# Side-chain choices for a minibinder against a plasmid stabilization protein

The target, a plasmid stabilization system protein from Alphaproteobacteria: MAFRLTPQAEMDIEEIASFIAVDSPSAAAGWYEKMLRRCRRLGEMPGLGVSRPEVRGGLRSLAAGNSLILYRQAADGAAEIVRVVHGARKWQDLLDG

The starting 93-residue minibinder: NEYENLTEEELEKKIKKADKEARELQREFLERAKGIESAEAKQYGLGMSRFLFRLAAKFAKKGKKESLKQALEFLQLAKKSVKKGIEILEEAQ

Here is the predicted structure of the unmutated complex.
Amino acid sequence: MAFRLTPQAEMDIEEIASFIAVDSPSAAAGWYEKMLRRCRRLGEMPGLGVSRPEVRGGLRSLAAGNSLILYRQAADGAAEIVRVVHGARKWQDLLDG
Amino acid sequence: NEYENLTEEELEKKIKKADKEARELQREFLERAKGIESAEAKQYGLGMSRFLFRLAAKFAKKGKKESLKQALEFLQLAKKSVKKGIEILEEAQ
């Protein structure tokens, strides 16, 4: 099973990595490497995260260090990464907005 | 650090050179990966390295000396990532 990123999830990841890179390009690279491994894990085991029906039917979340991966299982079985949120940000508003 | 005293023009020249070297390594990775199935090698040789190229381009477009130094560092990290992908392929043989 595989994963894919929505355009918004790609932008989230790039924004977070760019923020980290201001202090350390090496740390941004490490963060991205870890994020990729977690996304691959979700493709292999889509049930790994927590169901979030209170936000949107079919949505799941997985904590990844100080980040939260929001995803769903697509009709073809792939894990579709919808958003990635960093820090203590209130991510529920991002999906409603 | 080794980039601290370089001018913006010198940094731009180093960025062009590093980008060319990193892309040549990626072409080498792709050629060596033919017939070898390794998700780990592709993670470093393609996924990771492509992302680092994008960050390098983003920072290089800002044009400030600080951003140019960061862009160059991203390209050096991309080269390391591709080399790691190649090493994984060699170990798989």
């Amino acid at each position: 099973m595989a994963f894919r990123l929505t355009p918004q999830a790609e932008m989230d990841i790039e924004e977070i990595a760019s923020f980290i890179a201001v202090d350390s390009p090496s740390a941004a690279a490490g963060w991205y490497e870890k994020m990729l491994r977690r996304c691959r894990r979700l493709g292999e085991m889509p049930g790994l995260g927590v169901s979030r029906p209170e936000v949107r039917g079919g949505l799941r979340s997985l904590a990844a260090g100080n980040s939260l991966i929001l995803y769903r299982q697509a009709a073809d079985g792939a894990a579709e990464i919808v958003r990635v949120v960093h820090g203590a940000r209130k991510w529920q508003d991002l999906l409603d907005g | 650090n080794e980039y601290e005293n370089l001018t913006e023009e010198e940094l731009e020249k180093k960025i062009k050179k590093a980008d060319k070297e990193a892309r040549e390594l990626q072409r080498e990775f792709l050629e060596r990966a033919k017939g070898i199935e390794s998700a780990e090698a592709k993670q470093y040789g393609l996924g990771m390295s492509r992302f680092l190229f994008r960050l390098a381009a983003k920072f290089a477009k800002k044009g400030k000396k600080e951003s140019l130094k960061q862009a160059l560092e991203f390209l050096q990290l991309a080269k390391k990532s591709v080399k790691k992908g190649i090493e994984i392929l060699e170990e798989a043989q």

The site is a helical face of the target running from Glu10 to Arg40, beside a strand carrying Phe3 and Leu5. The binder meets it with helices 2 and 3. All structures and binding effects here are computed, not measured, and reflect how a structure prediction model judges the interface.

Each round modifies the template, meaning the best design so far. Replaced residues are always the binder's, and the partners they touch are the target's.

## The middle and end of helix 2

Round 1 combines Tyr44Asp, Leu52Ala and Phe59Met. Tyr44 hydrogen-bonds to target Glu33, Leu52 rests on Ala29, and Phe59 covers Ser18 and Ala21. With these replacements, predicted binding suffers badly. The variant cannot be placed reliably, perhaps because so much nonpolar surface disappears at once.

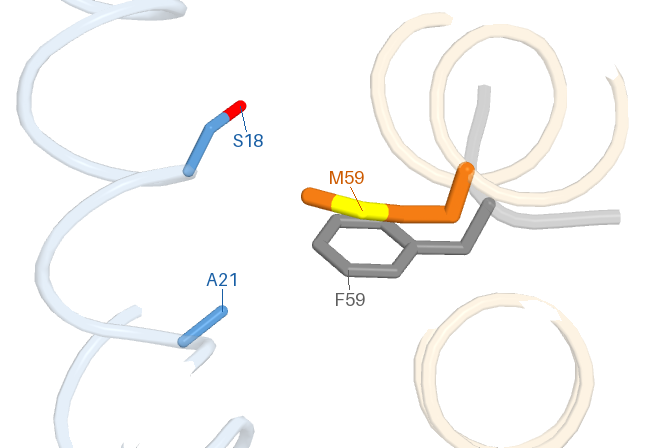
Phe59Met by target Ser18 and Ala21, with the old side chain gray, the new one orange and target residues blue. Here and below, any dashes link polar atoms that lie close in one sampled model; the description keeps to bonds found in a majority of the models.

Round 2 makes Phe51Tyr, Arg54Met and Phe59Asn. Phe51 sits among target Ile13, Glu14, Ala17 and Tyr32, Arg54 forms a salt bridge with Glu14, and Phe59 covers Ser18 and Ala21. This variant is predicted to bind less avidly than the template. The binder shifts and Tyr51 hydrogen-bonds to Ser18, which apparently cannot repay the lost salt bridge and Phe59 packing.

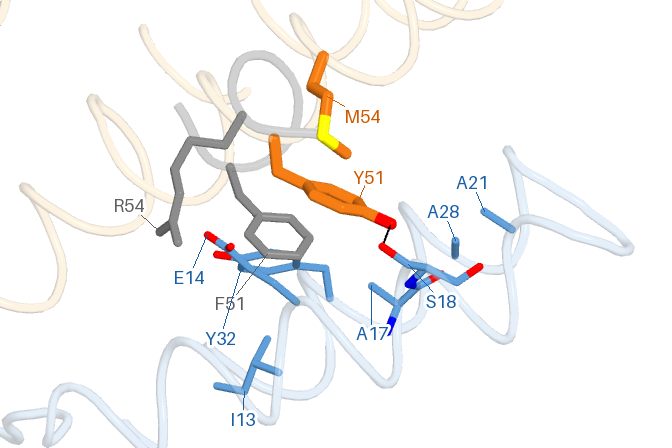
Phe51Tyr and Arg54Met near target Glu14, Ala17, Ser18 and Tyr32.

Round 3 joins Phe51Tyr with Met48His and Leu55Phe. Met48 lies against target Ala29, Tyr32 and Glu33, while Leu55 grazes Glu14, Ala17 and Ser18. Computed affinity falls sharply, and no dependable complex emerges. A polar ring may be a poor substitute for flexible, nonpolar methionine.

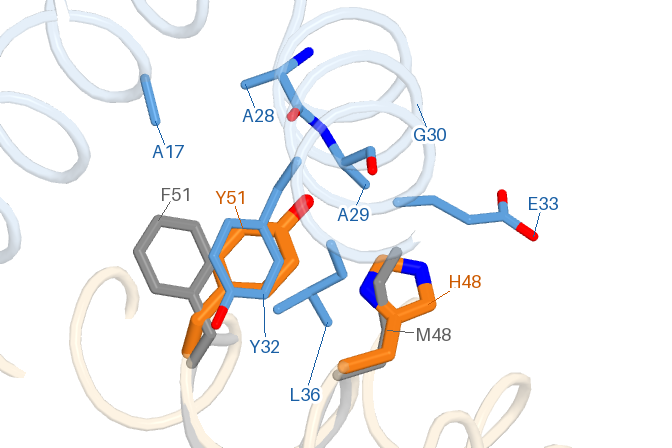
Phe51Tyr and Met48His, overlaid on the earlier pose, near target Ala17, Ala29, Tyr32 and Glu33.

Round 4 pairs Tyr44Val with Phe51Tyr, changing the rings that meet target Glu33 and Tyr32. This binder is expected to bind far less avidly than the template. Its placement is uncertain, but valine is short and a weak helix former, and the added hydroxyl may fit poorly at 51.

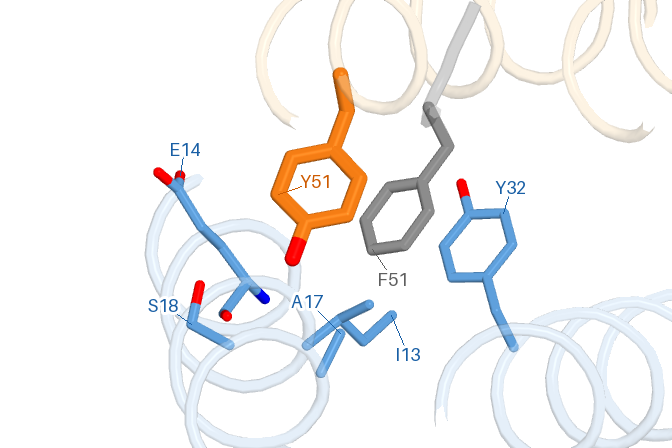
Phe51Tyr among target Ile13, Glu14, Ala17, Ser18 and Tyr32.

Round 5 tries Phe51Ile, Leu55Arg and Leu77Ser. The first two positions face target Glu14 and Ala17, and Leu77, on helix 3, touches Pro25. The model suggests that recognition is essentially unchanged, so the starting design remains the template. In a shifted pose, Arg55 reaches Ala21 and Val22, and binder Glu40 pairs with target Arg40, possibly offsetting thinner packing at 51 and 77.

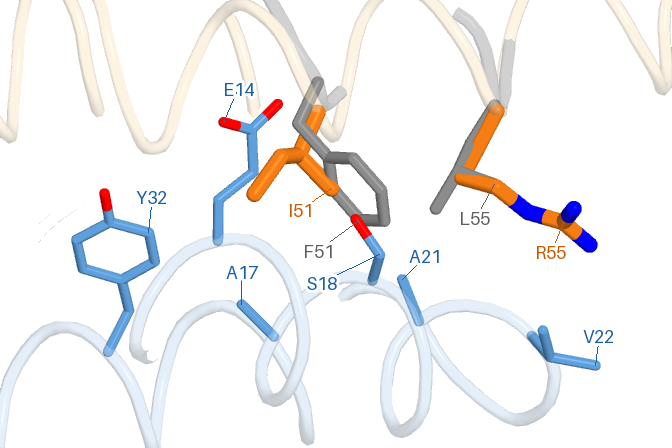
Phe51Ile and Leu55Arg near target Glu14, Ala21, Val22 and Tyr32, with the old binder overlaid on the new pose.

## Along helix 2, from the target's strand to its Pro25

Round 6 brings Ala39Glu, Lys58Asn and Phe59Tyr. Ala39 has no stable partner, Lys58 hydrogen-bonds to target Ser18, and Phe59 covers Ser18 and Ala21. Here predicted binding improves, and the variant becomes the template. The binder moves so that Glu39 meets target Phe3 and Arg4, while binder Gln43 touches Leu5 and hydrogen-bonds to Glu10. Engaging the strand plausibly outweighs the contacts surrendered at 58 and 59.

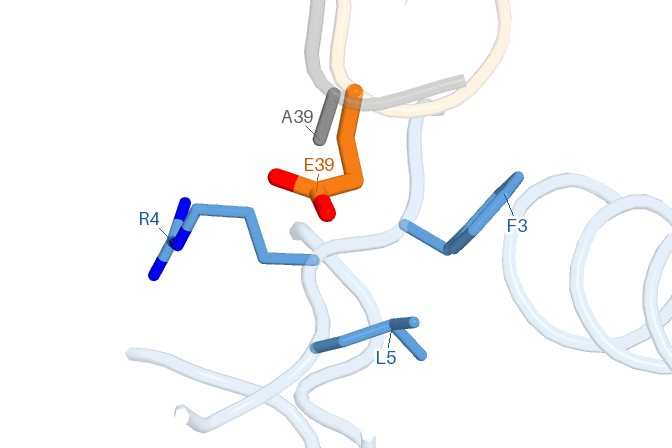
Ala39Glu by target Phe3, Arg4 and Leu5, with the old binder overlaid on the new pose.

Round 7 makes Tyr44Met, Met48Arg and Arg54Pro. Tyr44 now touches target Glu33 and Leu36, Met48 touches Tyr32 and Glu33, and Arg54 has no lasting contact. The variant is predicted to bind much less avidly. No trustworthy pose results; proline probably disrupts helix 2, and arginine may bury a charge.

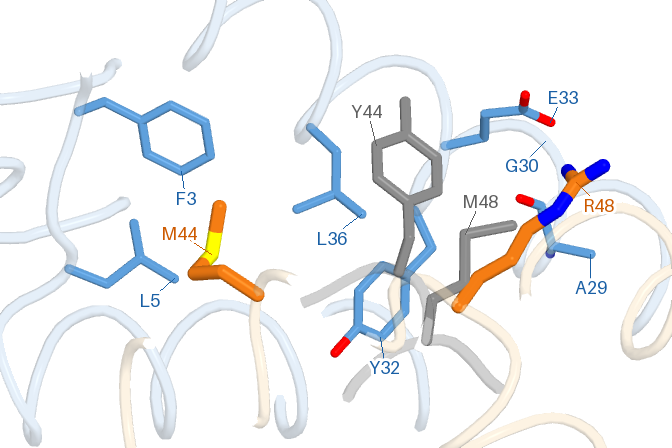
Met48Arg and Tyr44Met, overlaid on the earlier pose, near target Tyr32, Glu33 and Leu36.

Round 8 combines Asp19Glu, Glu39Ser and Gly47Thr. Asp19, on helix 1, has no partner, Glu39 lies on target Phe3 and Arg4, and Gly47 skims Tyr32. Modelled affinity falls. Ser39 only brushes Phe3, and Thr47 brushes Glu10 and Tyr32. These contacts leave the cause unclear, though a branched residue at 47 may hinder close approach.

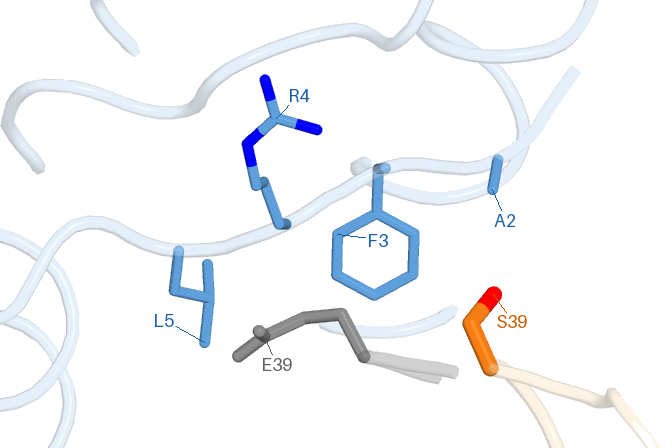
Glu39Ser beside target Phe3, Arg4 and Leu5.

Round 9 applies Glu39Ala at that same strand contact, with Leu52Ala where leucine grazes target Ala29. This binder is expected to bind more avidly, and both replacements carry forward. Ala39 still touches Phe3, Ala52 loses contact, and binder Gln43 switches its hydrogen bond from Glu10 to Tyr32. Glutamate at 39 thus seems unnecessary, though the source of the gain is not obvious.

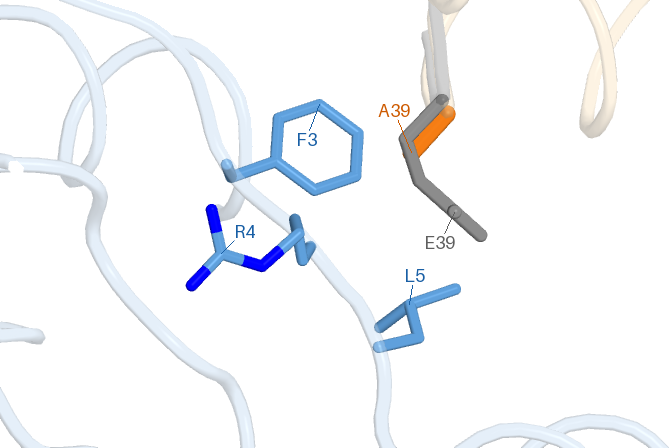
Glu39Ala beside target Phe3, Arg4 and Leu5.

Round 10 makes Ala52Leu, Leu55Glu and Tyr59Lys. Ala52 has no partner, while Leu55 and Tyr59 both lean on target Pro25. The model suggests that this enhances recognition, making it the new template. Glu55 settles against Ala21, Lys59 skims Ala21 and Val22, and Leu52 skims Ala29. Binder Gln43 regains Glu10, Tyr44 regains Glu33 and Met48 regains Ala29, so the benefit may lie in better seating of the whole helix.

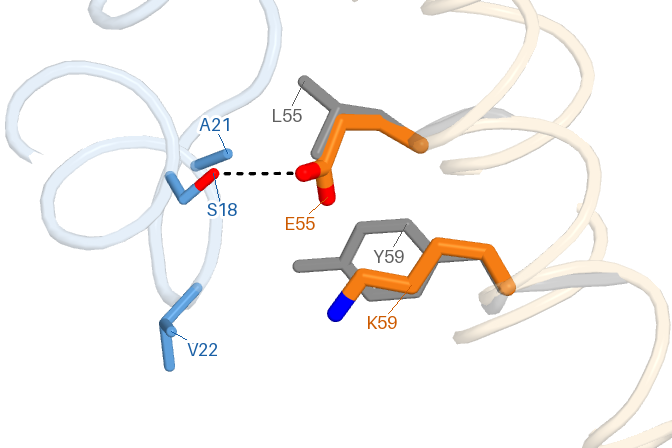
Leu55Glu and Tyr59Lys near target Ser18, Ala21 and Val22, with the old binder overlaid on the new pose.

## The central patch and helix 3

Round 11 tries Tyr44Leu, Met48Trp and Phe51Tyr. Tyr44 and Met48 share target Glu33 and Leu36, while Met48 and Phe51 share Tyr32. With this trio, predicted binding suffers heavily. Leu44 keeps only Leu36, Trp48 meets Ala17 and Tyr32, and Tyr51 hydrogen-bonds to Ser18. That bond seems a poor trade for the packing lost around target Ala29 and Glu33.

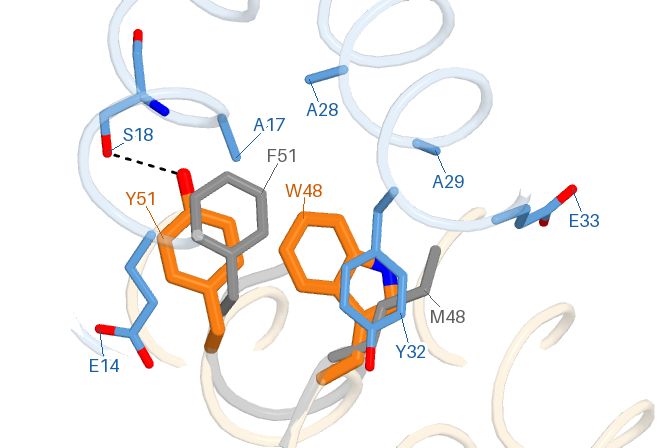
Phe51Tyr and Met48Trp near target Ala17, Ser18, Ala29 and Tyr32.

Round 12 combines Arg54Gln, Gln70Asn and Phe74Met. Arg54 pairs with target Glu14, Gln70 touches Pro25, and Phe74 spans Ala21 and Pro25. The variant is predicted to bind less avidly. Asn70 and Met74 still reach Pro25, but binder Glu73 and Leu77 let go of it and the salt bridge disappears. Either loss could contribute.

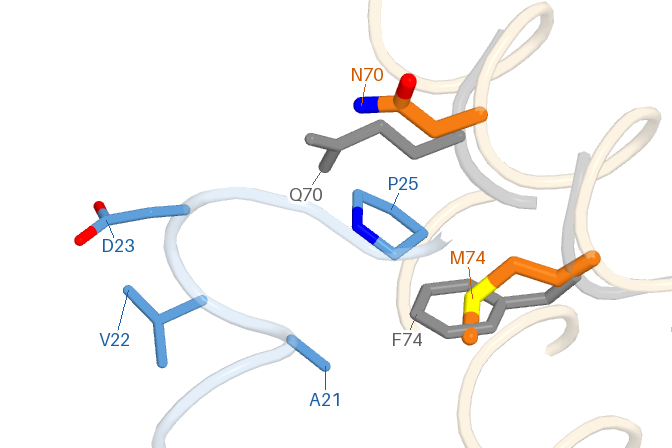
Gln70Asn and Phe74Met near target Ala21 and Pro25.

Round 13 brings Tyr44Trp, Glu55Asn and Lys59Ala. Tyr44 lies on target Glu33 and Leu36, Glu55 on Ala21, and Lys59 just reaches Ala21 and Val22. Computed affinity stays level, and the template is kept. Trp44 holds the same partners, suggesting that another aromatic ring can serve, while contacts at 55 and 59 fade without evident cost.

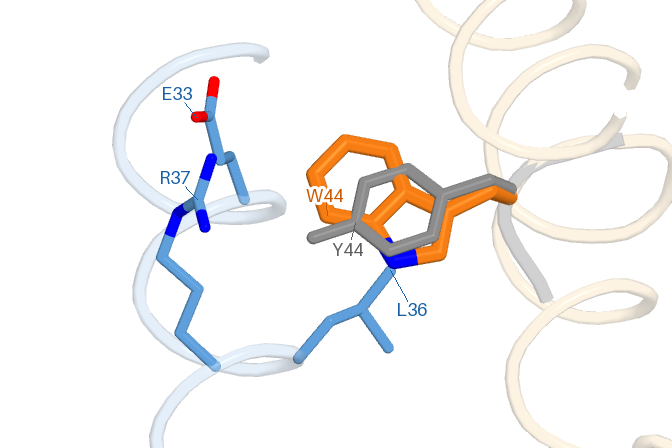
Tyr44Trp by target Glu33, Leu36 and Arg37.

## The start of helix 2 and outlying positions

Round 14 makes Glu40Tyr, Met48Ile and Arg54Tyr. Glu40 touches target Phe3 and pairs with Arg40, Met48 nestles among Ala29, Tyr32, Glu33 and Leu36, and Arg54 pairs with Glu14. This binder is expected to bind far less avidly. Tyr40 adds contact with Leu36 and Arg37, but both salt bridges vanish and Ile48 misses Ala29, which together may explain the drop.

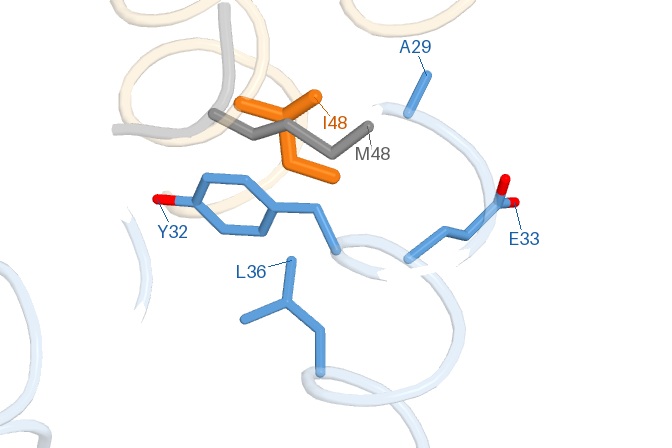
Met48Ile among target Ala29, Tyr32, Glu33 and Leu36.

Round 15 tries Glu40Ala, Gln43Ile and Met48Lys. Glu40 and Met48 start as just described, and Gln43 touches target Leu5 and Leu36 while hydrogen-bonding to Glu10. The model suggests that this greatly hinders recognition. Lys48 forms a salt bridge with Glu33 but leaves Leu36, and the polar links to target Arg40 and Glu10 go. A new charge pair apparently cannot cover those losses.

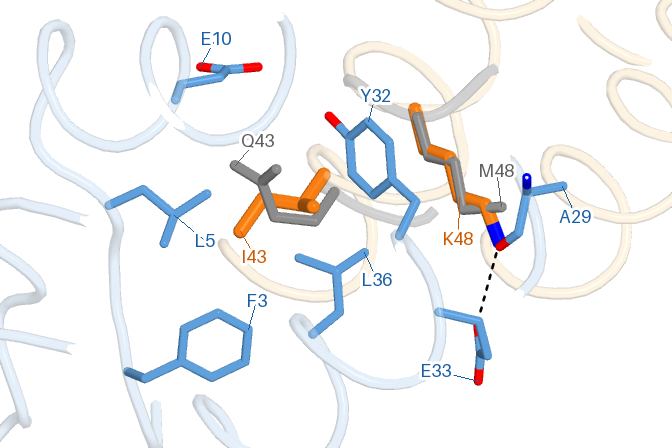
Met48Lys and Gln43Ile near target Leu5, Glu10, Tyr32 and Glu33.

Round 16 combines Glu40Tyr, Gln43Tyr and Leu52Tyr, at positions facing target Arg40, Glu10 and Ala29 respectively. Predicted binding is about unaffected, and the template stays. Tyr40 spreads across Phe3, Leu36, Arg37 and Arg40, Tyr43 hydrogen-bonds to the Leu5 backbone, and Tyr52 rests on Ala29. Broader packing may balance the lost polar links. Tolerance of Tyr40 here also points toward Met48Ile or Arg54Tyr as the trouble in round 14.

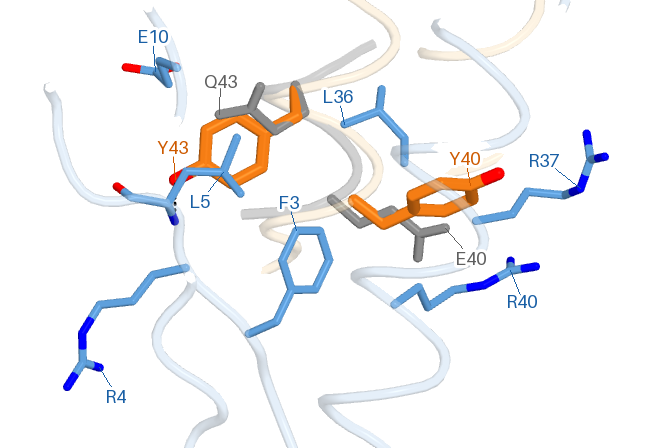
Gln43Tyr and Glu40Tyr near target Phe3, Leu5, Leu36 and Arg40.

Round 17 pairs Asn5Glu, in a loop, with Asn58Lys on helix 2. Neither asparagine has a stable partner. The variant is predicted to bind about as well as the template, which is retained. The new side chains also stay clear of the target, presumably why their charges matter little.

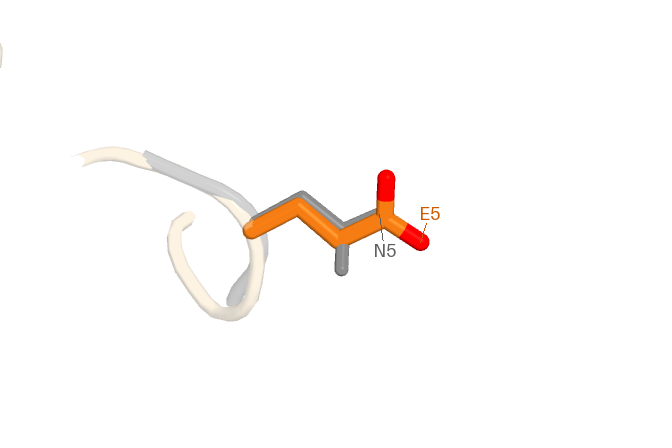
Asn5Glu, with no target residue near enough to draw.

Round 18 makes Gln43Arg and Leu77Trp. Gln43 contacts target Leu5, Glu10 and Leu36, and Leu77 spans Pro25 and Ala29. Modelled affinity falls steeply. Arg43 forms a salt bridge with Glu10, and Trp77 leaves Pro25 and hydrogen-bonds to Ser26. These reasonable-looking contacts do not explain so large a drop.

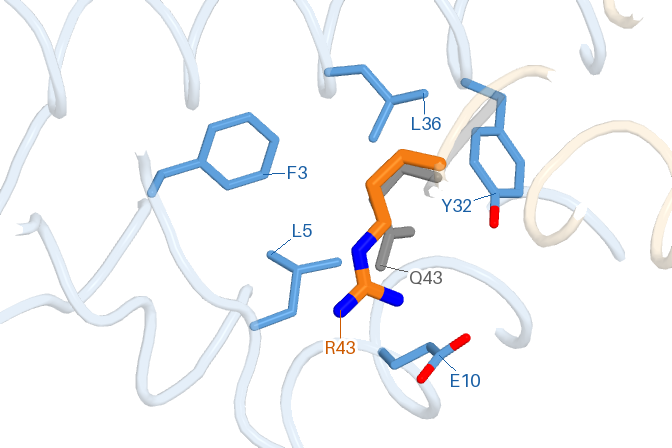
Gln43Arg near target Phe3, Leu5, Glu10 and Leu36.

Round 19 combines Gln43Leu and Met48Gly, replacing the hydrogen-bond partner of target Glu10 and the side chain lying between target Ala29 and Leu36. This binder is expected to bind far less avidly. Leu43 keeps nonpolar contacts but loses Glu10, and Gly48 offers only a backbone hydrogen bond to Tyr32. Glycine probably leaves a gap and loosens the helix.

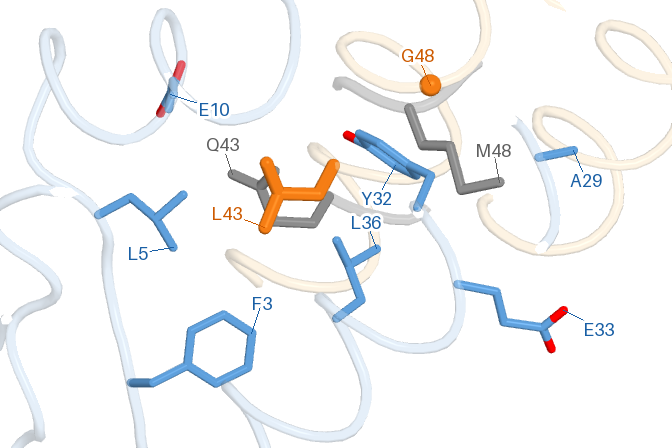
Gln43Leu and Met48Gly near target Leu5, Glu10, Tyr32 and Leu36.

## The whole interface

The best design is the round 10 template: NEYENLTEEELEKKIKKADKEARELQREFLERAKGIESAEAKQYGLGMSRFLFREAANKAKKGKKESLKQALEFLQLAKKSVKKGIEILEEAQ

It differs from the start by Leu55Glu, Lys58Asn and Phe59Lys. Its interface is confidently modelled, and its predicted binding is far better than the starting design's.

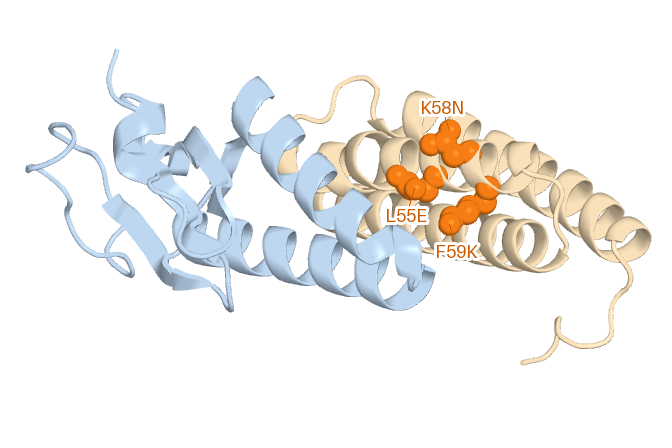
The final complex, with the target pale blue, the binder pale orange and side chains that differ from the start as orange spheres.

Because every round changes several residues, preferences at single positions are inferences. The predictions favor a nonpolar center on binder helix 2, laid over target Ala17, Ala29, Tyr32 and Leu36. Met48 has the strongest support, as every variant replacing it fares far worse. Position 44 appears to want an aromatic ring, tyrosine or tryptophan. Position 51 suits phenylalanine; isoleucine is tolerated in one combination, whereas tyrosine appears only in losing variants.

Around that center, the predictions favor binder Gln43 reaching target Glu10, Arg54 pairing with Glu14, and Glu40 pairing with Arg40, although tyrosines at 40, 43 and 52 together do comparably. On helix 3, they favor keeping Gln70, Glu73, Phe74 and Leu77 around target Pro25. Polar residues suit the rim at binder positions 55, 58 and 59. The predictions disfavor proline within helix 2, a charged, bulky, branched or missing side chain at 48, and giving up central packing for an extra hydrogen bond or salt bridge.